User: The target is antibiotic biosynthesis monooxygenase from a Dehalococcoidia bacterium.

Target sequence: MIVLIANLKVTEGKGNDVIEAFKEVVPKIRQDPGTVAYNILQAADDPDKITVYEKYENLEALQYHGQTEHFREFGRSTRDLFAGRAEITRYEEVV

Starting nanobody, numbered sequentially: EVQLQESGGGLVQAGGSLRLSCAASGRTFLISAMGWFRQAPGKEREFVAEILLVGGKTYYADSVKGRFTISRDNAKNTVYLQMNSLKPEDTAVYYCAAGYAGYGEYDYWGQGTQVTVSS

Folding the sequences together gives this model.
């Protein structure tokens, strides 16, 4: 199992726009082969603080997710909602 | 971060061939596709070729179809651009690029390698 935590660099004031864009794409992402979980978290006290929890069966499933047309289109359509690249950490699920 | 290292550029006669290489290192779980772009002096950078890292599907600009082939060595995180039947108009700096498609097109770029095709 591969687990990623992605802390997004959201443009100030755009957090809710990011959430709306994710609502459209997440159902498609969850259907990708080997995607186990894909959850969008918005901080209760900061609408611009958004984290993505991602879980994949293996590295191939993660790479497949990144090359799907729906995820590439999401990236193109949301380019102006982000102030930089996400901070992504890979975890091992230990319990 | 992902580092990209190009090699294989040089001077070649028209009708000749060159093979470019690009090795990816670092946090390579951050990339899903690798490709090549080129930029001639005074022109905008243009797409040349792309390979998807799962399944190996390839895409080419019309100007290079049938002459250029992109391929990948899965064991080495390395992509190649085989350039055959080279023309003077292929003269450019060739850049390797790689991306994690969900946050834009290509996030990581090499420094470029010069290809010069003499007539």

Reply: The structures and binding effects described here may be plausible, but they are computed, not measured.

User: Is the S32T variant a stronger binder than the starting nanobody?

Reply: No, it is predicted to be weaker. Ser32 in CDR1 sits against target Gln63, Gly66 and Gln67. Threonine loses Gln67 and the nanobody shifts, gaining some contacts but losing others, including its Arg27 hydrogen bond to the target's Ile88 backbone.

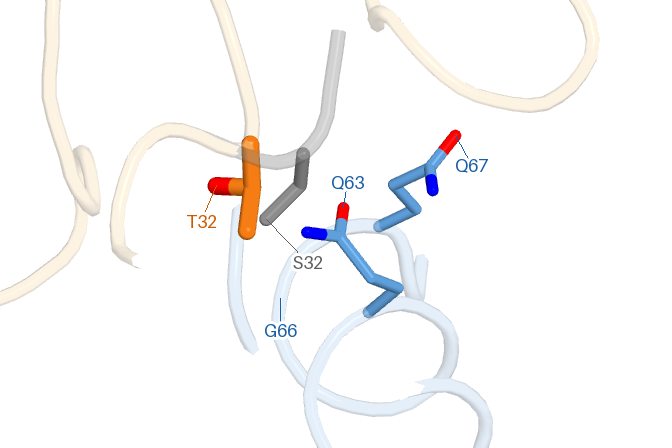
S32T beside target Gln63, Gly66 and Gln67, with the old side chain gray, the new one orange and target residues blue. Throughout, dashed lines are the polar contacts of just the one model drawn; the description keeps to bonds found in a majority of the models.

User: Before I order S32H, does it hurt binding?

Reply: Yes, predicted binding suffers badly. With histidine, the nanobody has no reliable placement on the target. The ring may be too large for the space serine occupies.

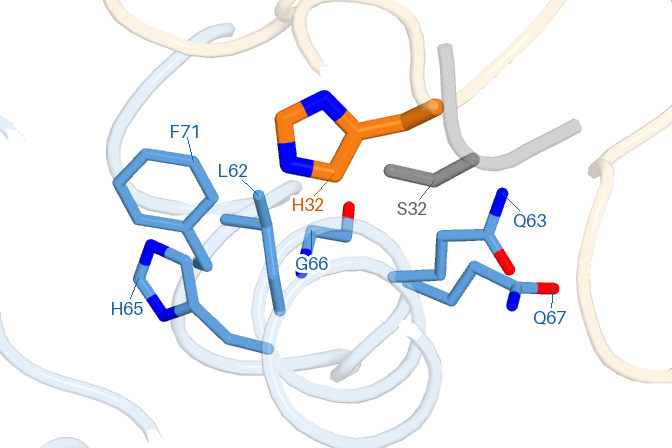
S32H with target Gln63, Gly66, Gln67 and Phe71.

User: What does E50D do to affinity?

Reply: It reduces predicted affinity. Glu50 in CDR2 forms a salt bridge with target Arg72. Aspartate keeps the charge but is one carbon shorter, so it may not reach, although the modelled complex is too uncertain to tell.

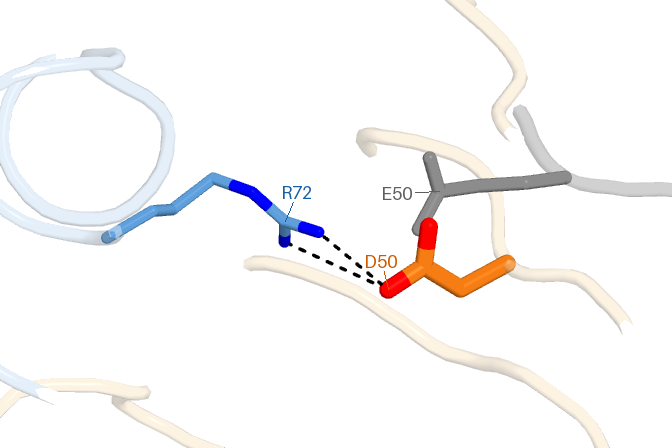
E50D with target Arg72.

User: Evaluate F29Q against the best design so far.

Reply: It probably underperforms the starting nanobody, which still leads. Phe29 in CDR1 rests on target Leu4, Leu62 and Arg90, while the glutamine design has no dependable pose. A polar amide is plausibly a poor replacement for a ring beside leucines.

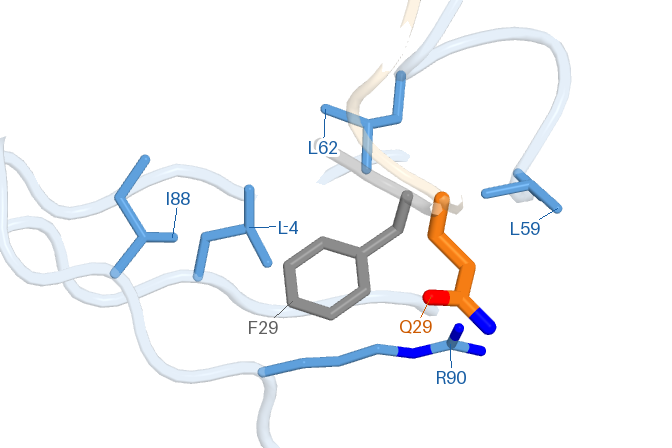
F29Q laid onto the earlier pose, with target Leu4, Leu62 and Arg90.

User: True or false: V54L with E105D would outperform the best design so far.

Reply: False, it is expected to underperform. Val54 in CDR2 nestles among target Glu60, Gln63, Tyr64 and Gln67, and Glu105 in CDR3 pairs with target Arg79. No trustworthy complex emerges for this design, and the effects of the two substitutions cannot be separated.

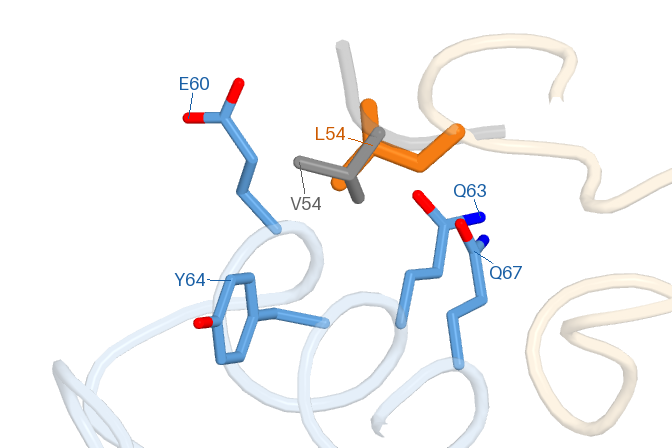
V54L with target Glu60, Gln63, Tyr64 and Gln67.

User: Is the Y103W variant a stronger binder than the best design so far?

Reply: Yes, it is predicted to be stronger, and Y103W is carried forward. Tyr103 in CDR3 has no consistent partner, whereas tryptophan reaches target Leu8 and Ala86. Its larger ring likely buries more nonpolar surface, outweighing a lost contact between the nanobody's Tyr100 and target Gly66.

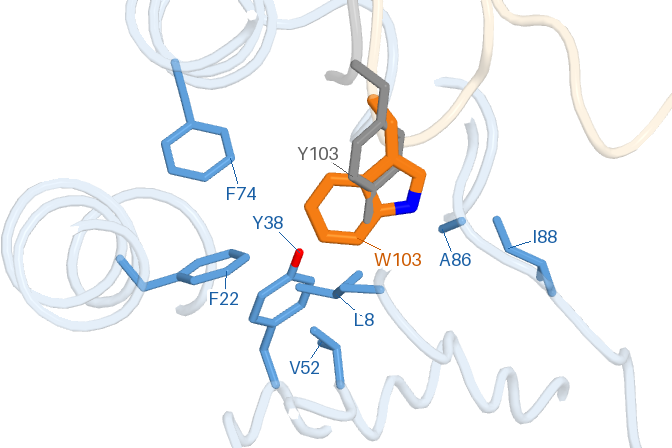
Y103W with target Leu8, Phe22, Phe74 and Ala86.

User: Before V54N with Y106L goes on the order sheet, does the pair hurt binding?

Reply: Yes, modelled binding suffers. Asn54 trades valine's packing against target Glu60 and Gln67 for a hydrogen bond to the Glu60 backbone, and the nanobody's Ser32 and Leu53 lose their hold on Gln67. In CDR3, Tyr106 only grazes target Arg72, and leucine finds no lasting contact. The losses around Gln67 may explain the result, but neither substitution is isolated.

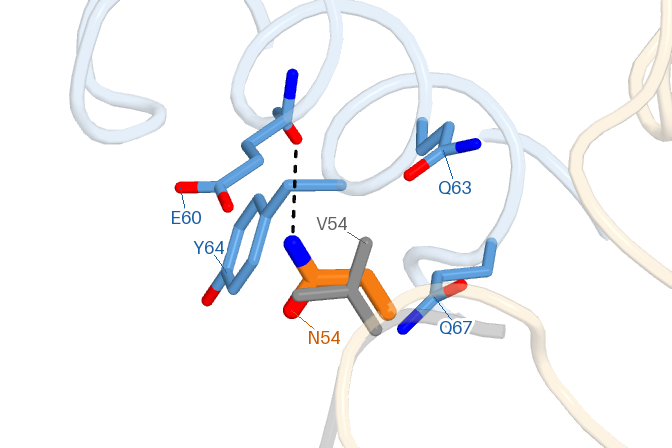
V54N with target Glu60, Gln63, Tyr64 and Gln67.

User: What do L30I and L52I together do to affinity?

Reply: They sharply reduce computed affinity. Leu30 in CDR1 touches target Ile88, and Leu52 in CDR2 touches target Gln67. With two isoleucines, no convincing binding arrangement appears. Branching closer to the backbone may spoil the fit at either site.

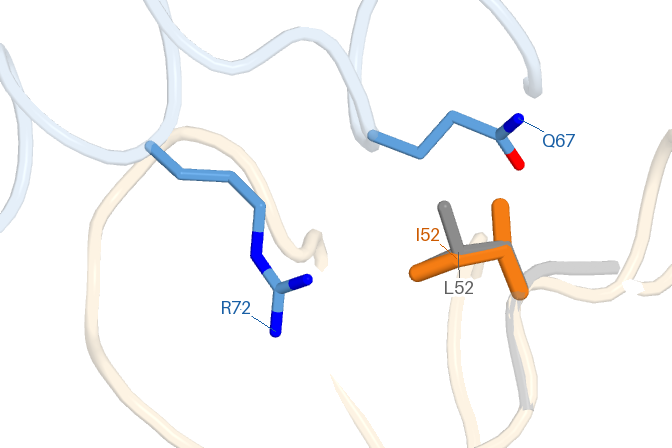
L52I laid onto the earlier pose, with target Gln67 and Arg72.

User: Evaluate Y100R against the best design so far.

Reply: It probably matches it, so the substitution is not kept. In the Y103W design, Tyr100 in CDR3 leans on target Ile88. Arginine instead contacts target Phe71 and forms a salt bridge with target Glu54. The cost of pulling those charges out of water may cancel the gain.

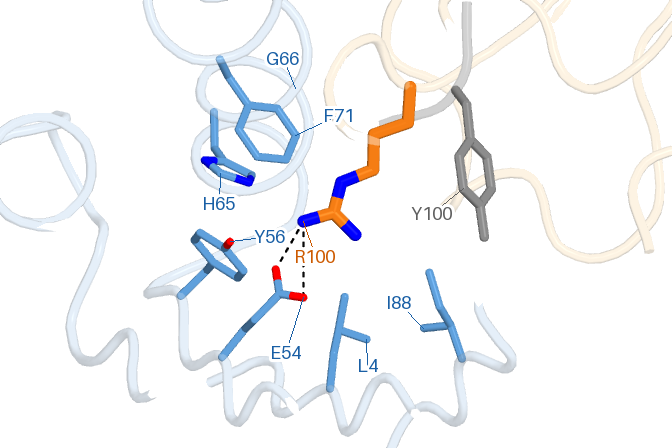
Y100R with target Glu54, Phe71 and Ile88.

User: True or false: S32Q would outperform the best design so far.

Reply: False, it is predicted to fall far behind. Glutamine still touches target Gln63 and Gly66, but loses the Gln67 contact and the hydrogen bond serine now makes to the Gly66 backbone. Threonine, histidine and glutamine all fare worse, suggesting that this site needs a very small side chain.

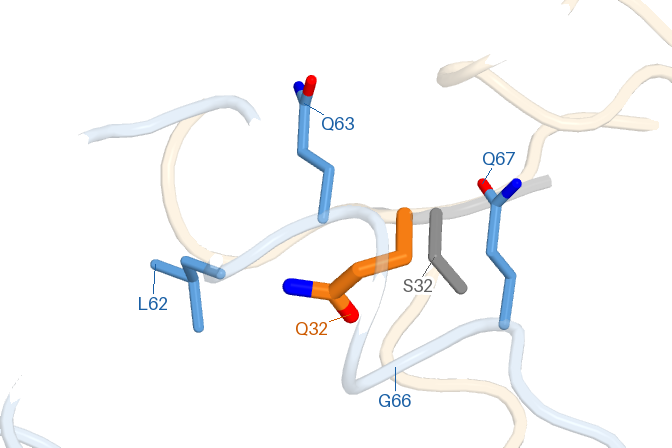
S32Q with target Gln63, Gly66 and Gln67.

User: Does F29V make a stronger binder?

Reply: No, the prediction is a weaker one. Valine gives up phenylalanine's contacts with target Leu4, Leu62 and Arg90 and touches only Leu59. Being hydrophobic seems insufficient without the ring's reach.

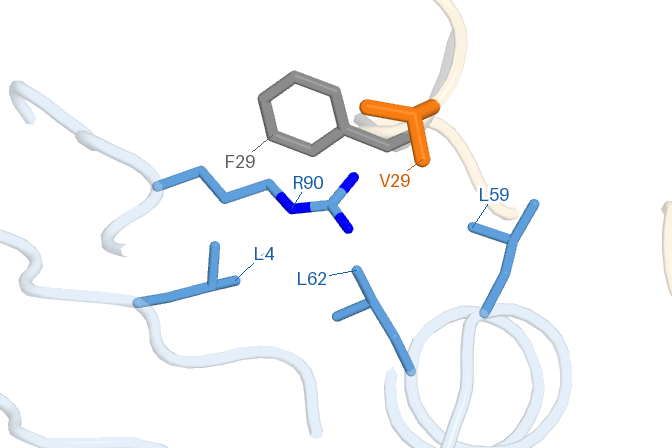
F29V with target Leu4, Leu59, Leu62 and Arg90.

User: Before I order L30T, does it hurt binding?

Reply: Yes, binding is expected to suffer. Threonine fails to maintain leucine's contact with target Ile88, and the nanobody's Asp107 loses its packing against target Arg85. A shorter, more polar side chain probably covers Ile88 poorly.

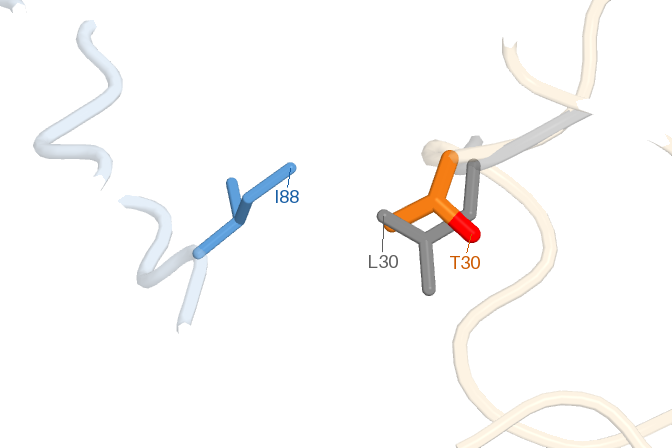
L30T with target Ile88.

User: What does V54Y do to affinity?

Reply: It lowers predicted affinity. Tyrosine keeps most of valine's contacts, including the backbone hydrogen bond to target Gln67, but both it and the nanobody's Ser32 stop packing against that residue. Compact valine appears to fit this surface better.

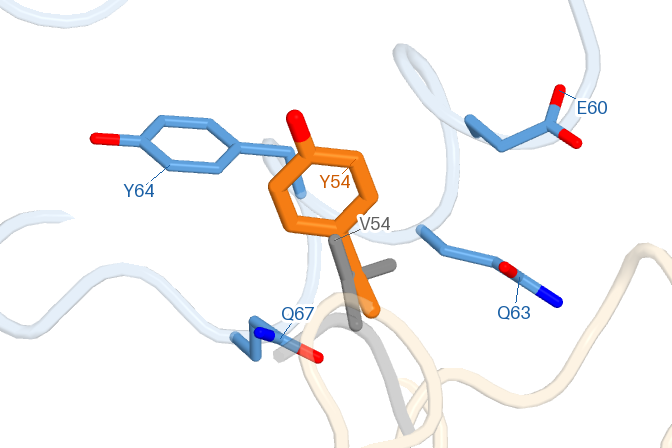
V54Y with target Glu60, Gln63, Tyr64 and Gln67.

User: How does E50Y compare with the best design so far?

Reply: It probably underperforms. The salt bridge to target Arg72 becomes a hydrogen bond from an uncharged side chain. Taken with E50D, this suggests that position 50 needs both glutamate's charge and its length.

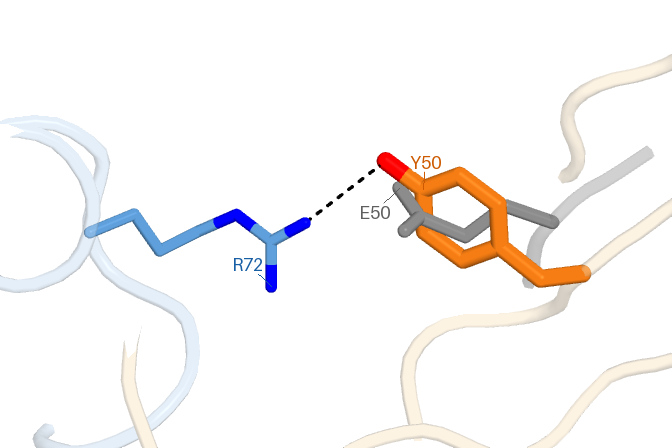
E50Y with target Arg72.

User: True or false: A33F would outperform the best design so far.

Reply: True, by a large predicted margin, and A33F joins Y103W. Ala33 in CDR1 scarcely reaches target Arg72, while phenylalanine lies against both Gln67 and Arg72, probably filling a gap between their long side chains. Elsewhere, the nanobody's Trp103 gains contact with target Gly84, and its Asp107 loses packing against target Arg85.

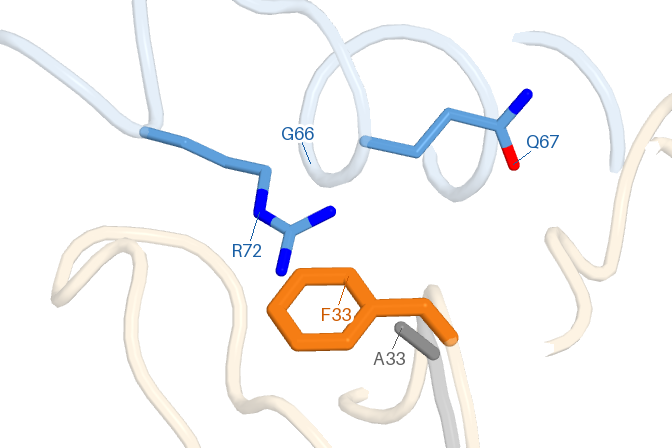
A33F with target Gly66, Gln67 and Arg72.

User: Is the design with Y100S and E105D a stronger binder than the best design so far?

Reply: Yes, it is modelled as stronger, and both substitutions are kept. Ser100 gives up tyrosine's contact with target Ile88 and only brushes Gly66 and Phe71, while its neighbour Ala101 now meets target Leu62. Glu105 rests against target Arg76 in the preceding design, whereas Asp105 forms a salt bridge with target Arg79. The smaller residues may let CDR3 settle better, but neither can be credited alone, and E105D also appears in the less favourable pairing with V54L.

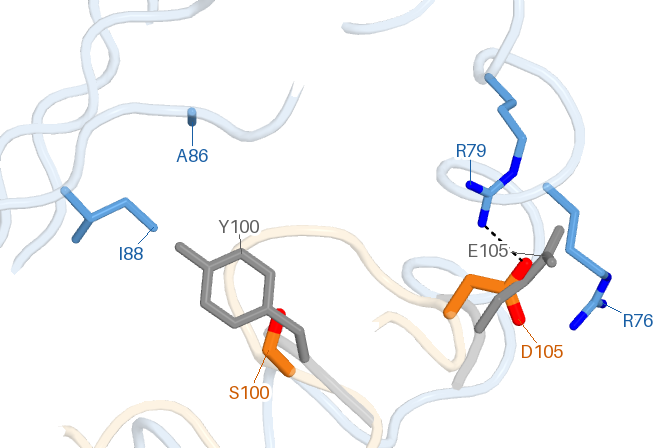
Y100S and E105D with target Arg76, Arg79, Ala86 and Ile88.

User: Before I put D107N on the order sheet, does it hurt binding?

Reply: No, it is predicted to be essentially neutral, and Asp107 stays. This CDR3 residue holds target Arg85 through a salt bridge and a backbone hydrogen bond. Asparagine keeps only the latter, so the charge seems to add little here.

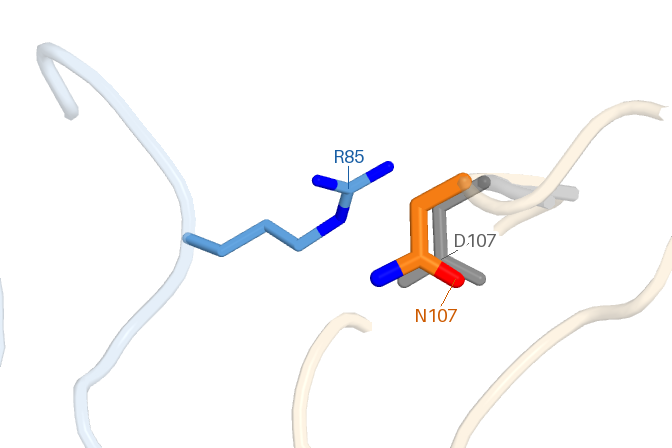
D107N with target Arg85.

User: What do F29V and L30R together do to affinity?

Reply: They greatly reduce expected affinity. Phe29's contact with target Arg90 and Leu30's with target Ile88 both disappear: valine just skims target Gln63, and the new arginine has no stable partner. The nanobody shifts and loses its Asp105 salt bridge to target Arg79. F29V alone is unfavourable in an earlier design, and placing a charge by nonpolar Ile88 may compound the damage.

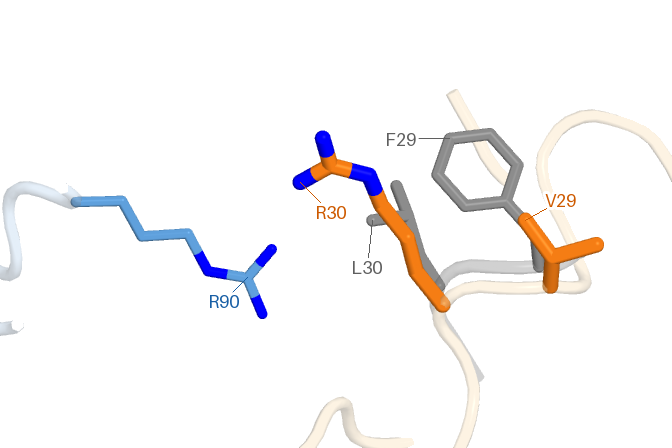
F29V and L30R with target Arg90, the old binder laid onto the new pose.

User: Evaluate F29N with G102D against the best design so far.

Reply: It probably underperforms. Asn29 touches target Leu59 instead of Arg90. In CDR3, Gly102 is only marginally in contact with target Phe71 and Ile88, while aspartate presses against Ile88. The nanobody's Tyr108 gains a hydrogen bond to target Arg85, but its Leu30 loses Ile88. The missing ring, the charge against a nonpolar residue, or both could be responsible.

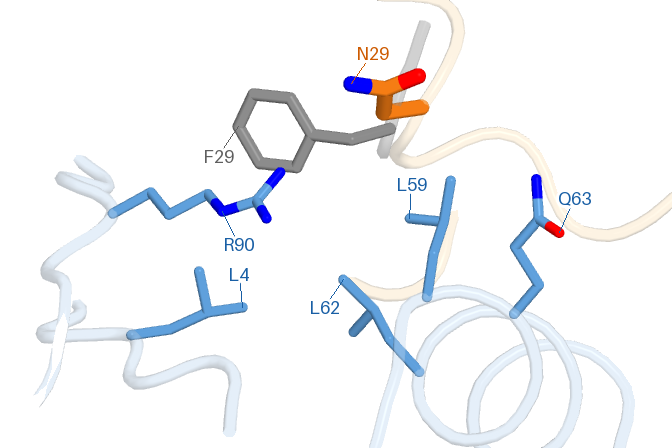
F29N with target Leu4, Leu59, Leu62 and Arg90.

User: Which design is best overall, and what does this target want from a binder?

Reply: The best carries A33F, Y100S, Y103W and E105D, and is predicted to bind far better than the starting nanobody.

Its sequence: EVQLQESGGGLVQAGGSLRLSCAASGRTFLISFMGWFRQAPGKEREFVAEILLVGGKTYYADSVKGRFTISRDNAKNTVYLQMNSLKPEDTAVYYCAAGSAGWGDYDYWGQGTQVTVSS

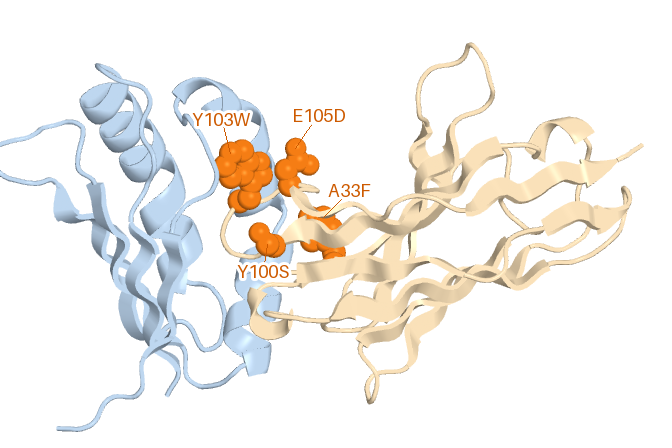
The whole final complex, with the target pale blue, the nanobody pale orange and the side chains that differ from the start as orange spheres.

The predictions favour large aromatic side chains at two sites that initially make little contact: Phe33 against target Gly66, Gln67 and Arg72, and Trp103, which in the final complex lies against target Arg79, Gly84 and Arg85. They also favour keeping the nanobody's aromatic Phe29 by target Arg90, hydrophobic Leu30 on target Ile88, and small Ser32 and compact Val54 along the target helix bearing Gln63 and Gln67.

Among charged positions, the predictions prefer a long acidic side chain at 50, facing target Arg72. Asp105, facing target Arg79, is favoured in combination with Ser100, while the charge at 107 appears dispensable.

They argue against enlarging Ser32, replacing the Phe29 ring, making Leu30 polar or charged, making Val54 bulky or polar, and shortening or neutralising Glu50. Even a conservative change, such as isoleucine at both 30 and 52, can carry a large predicted cost.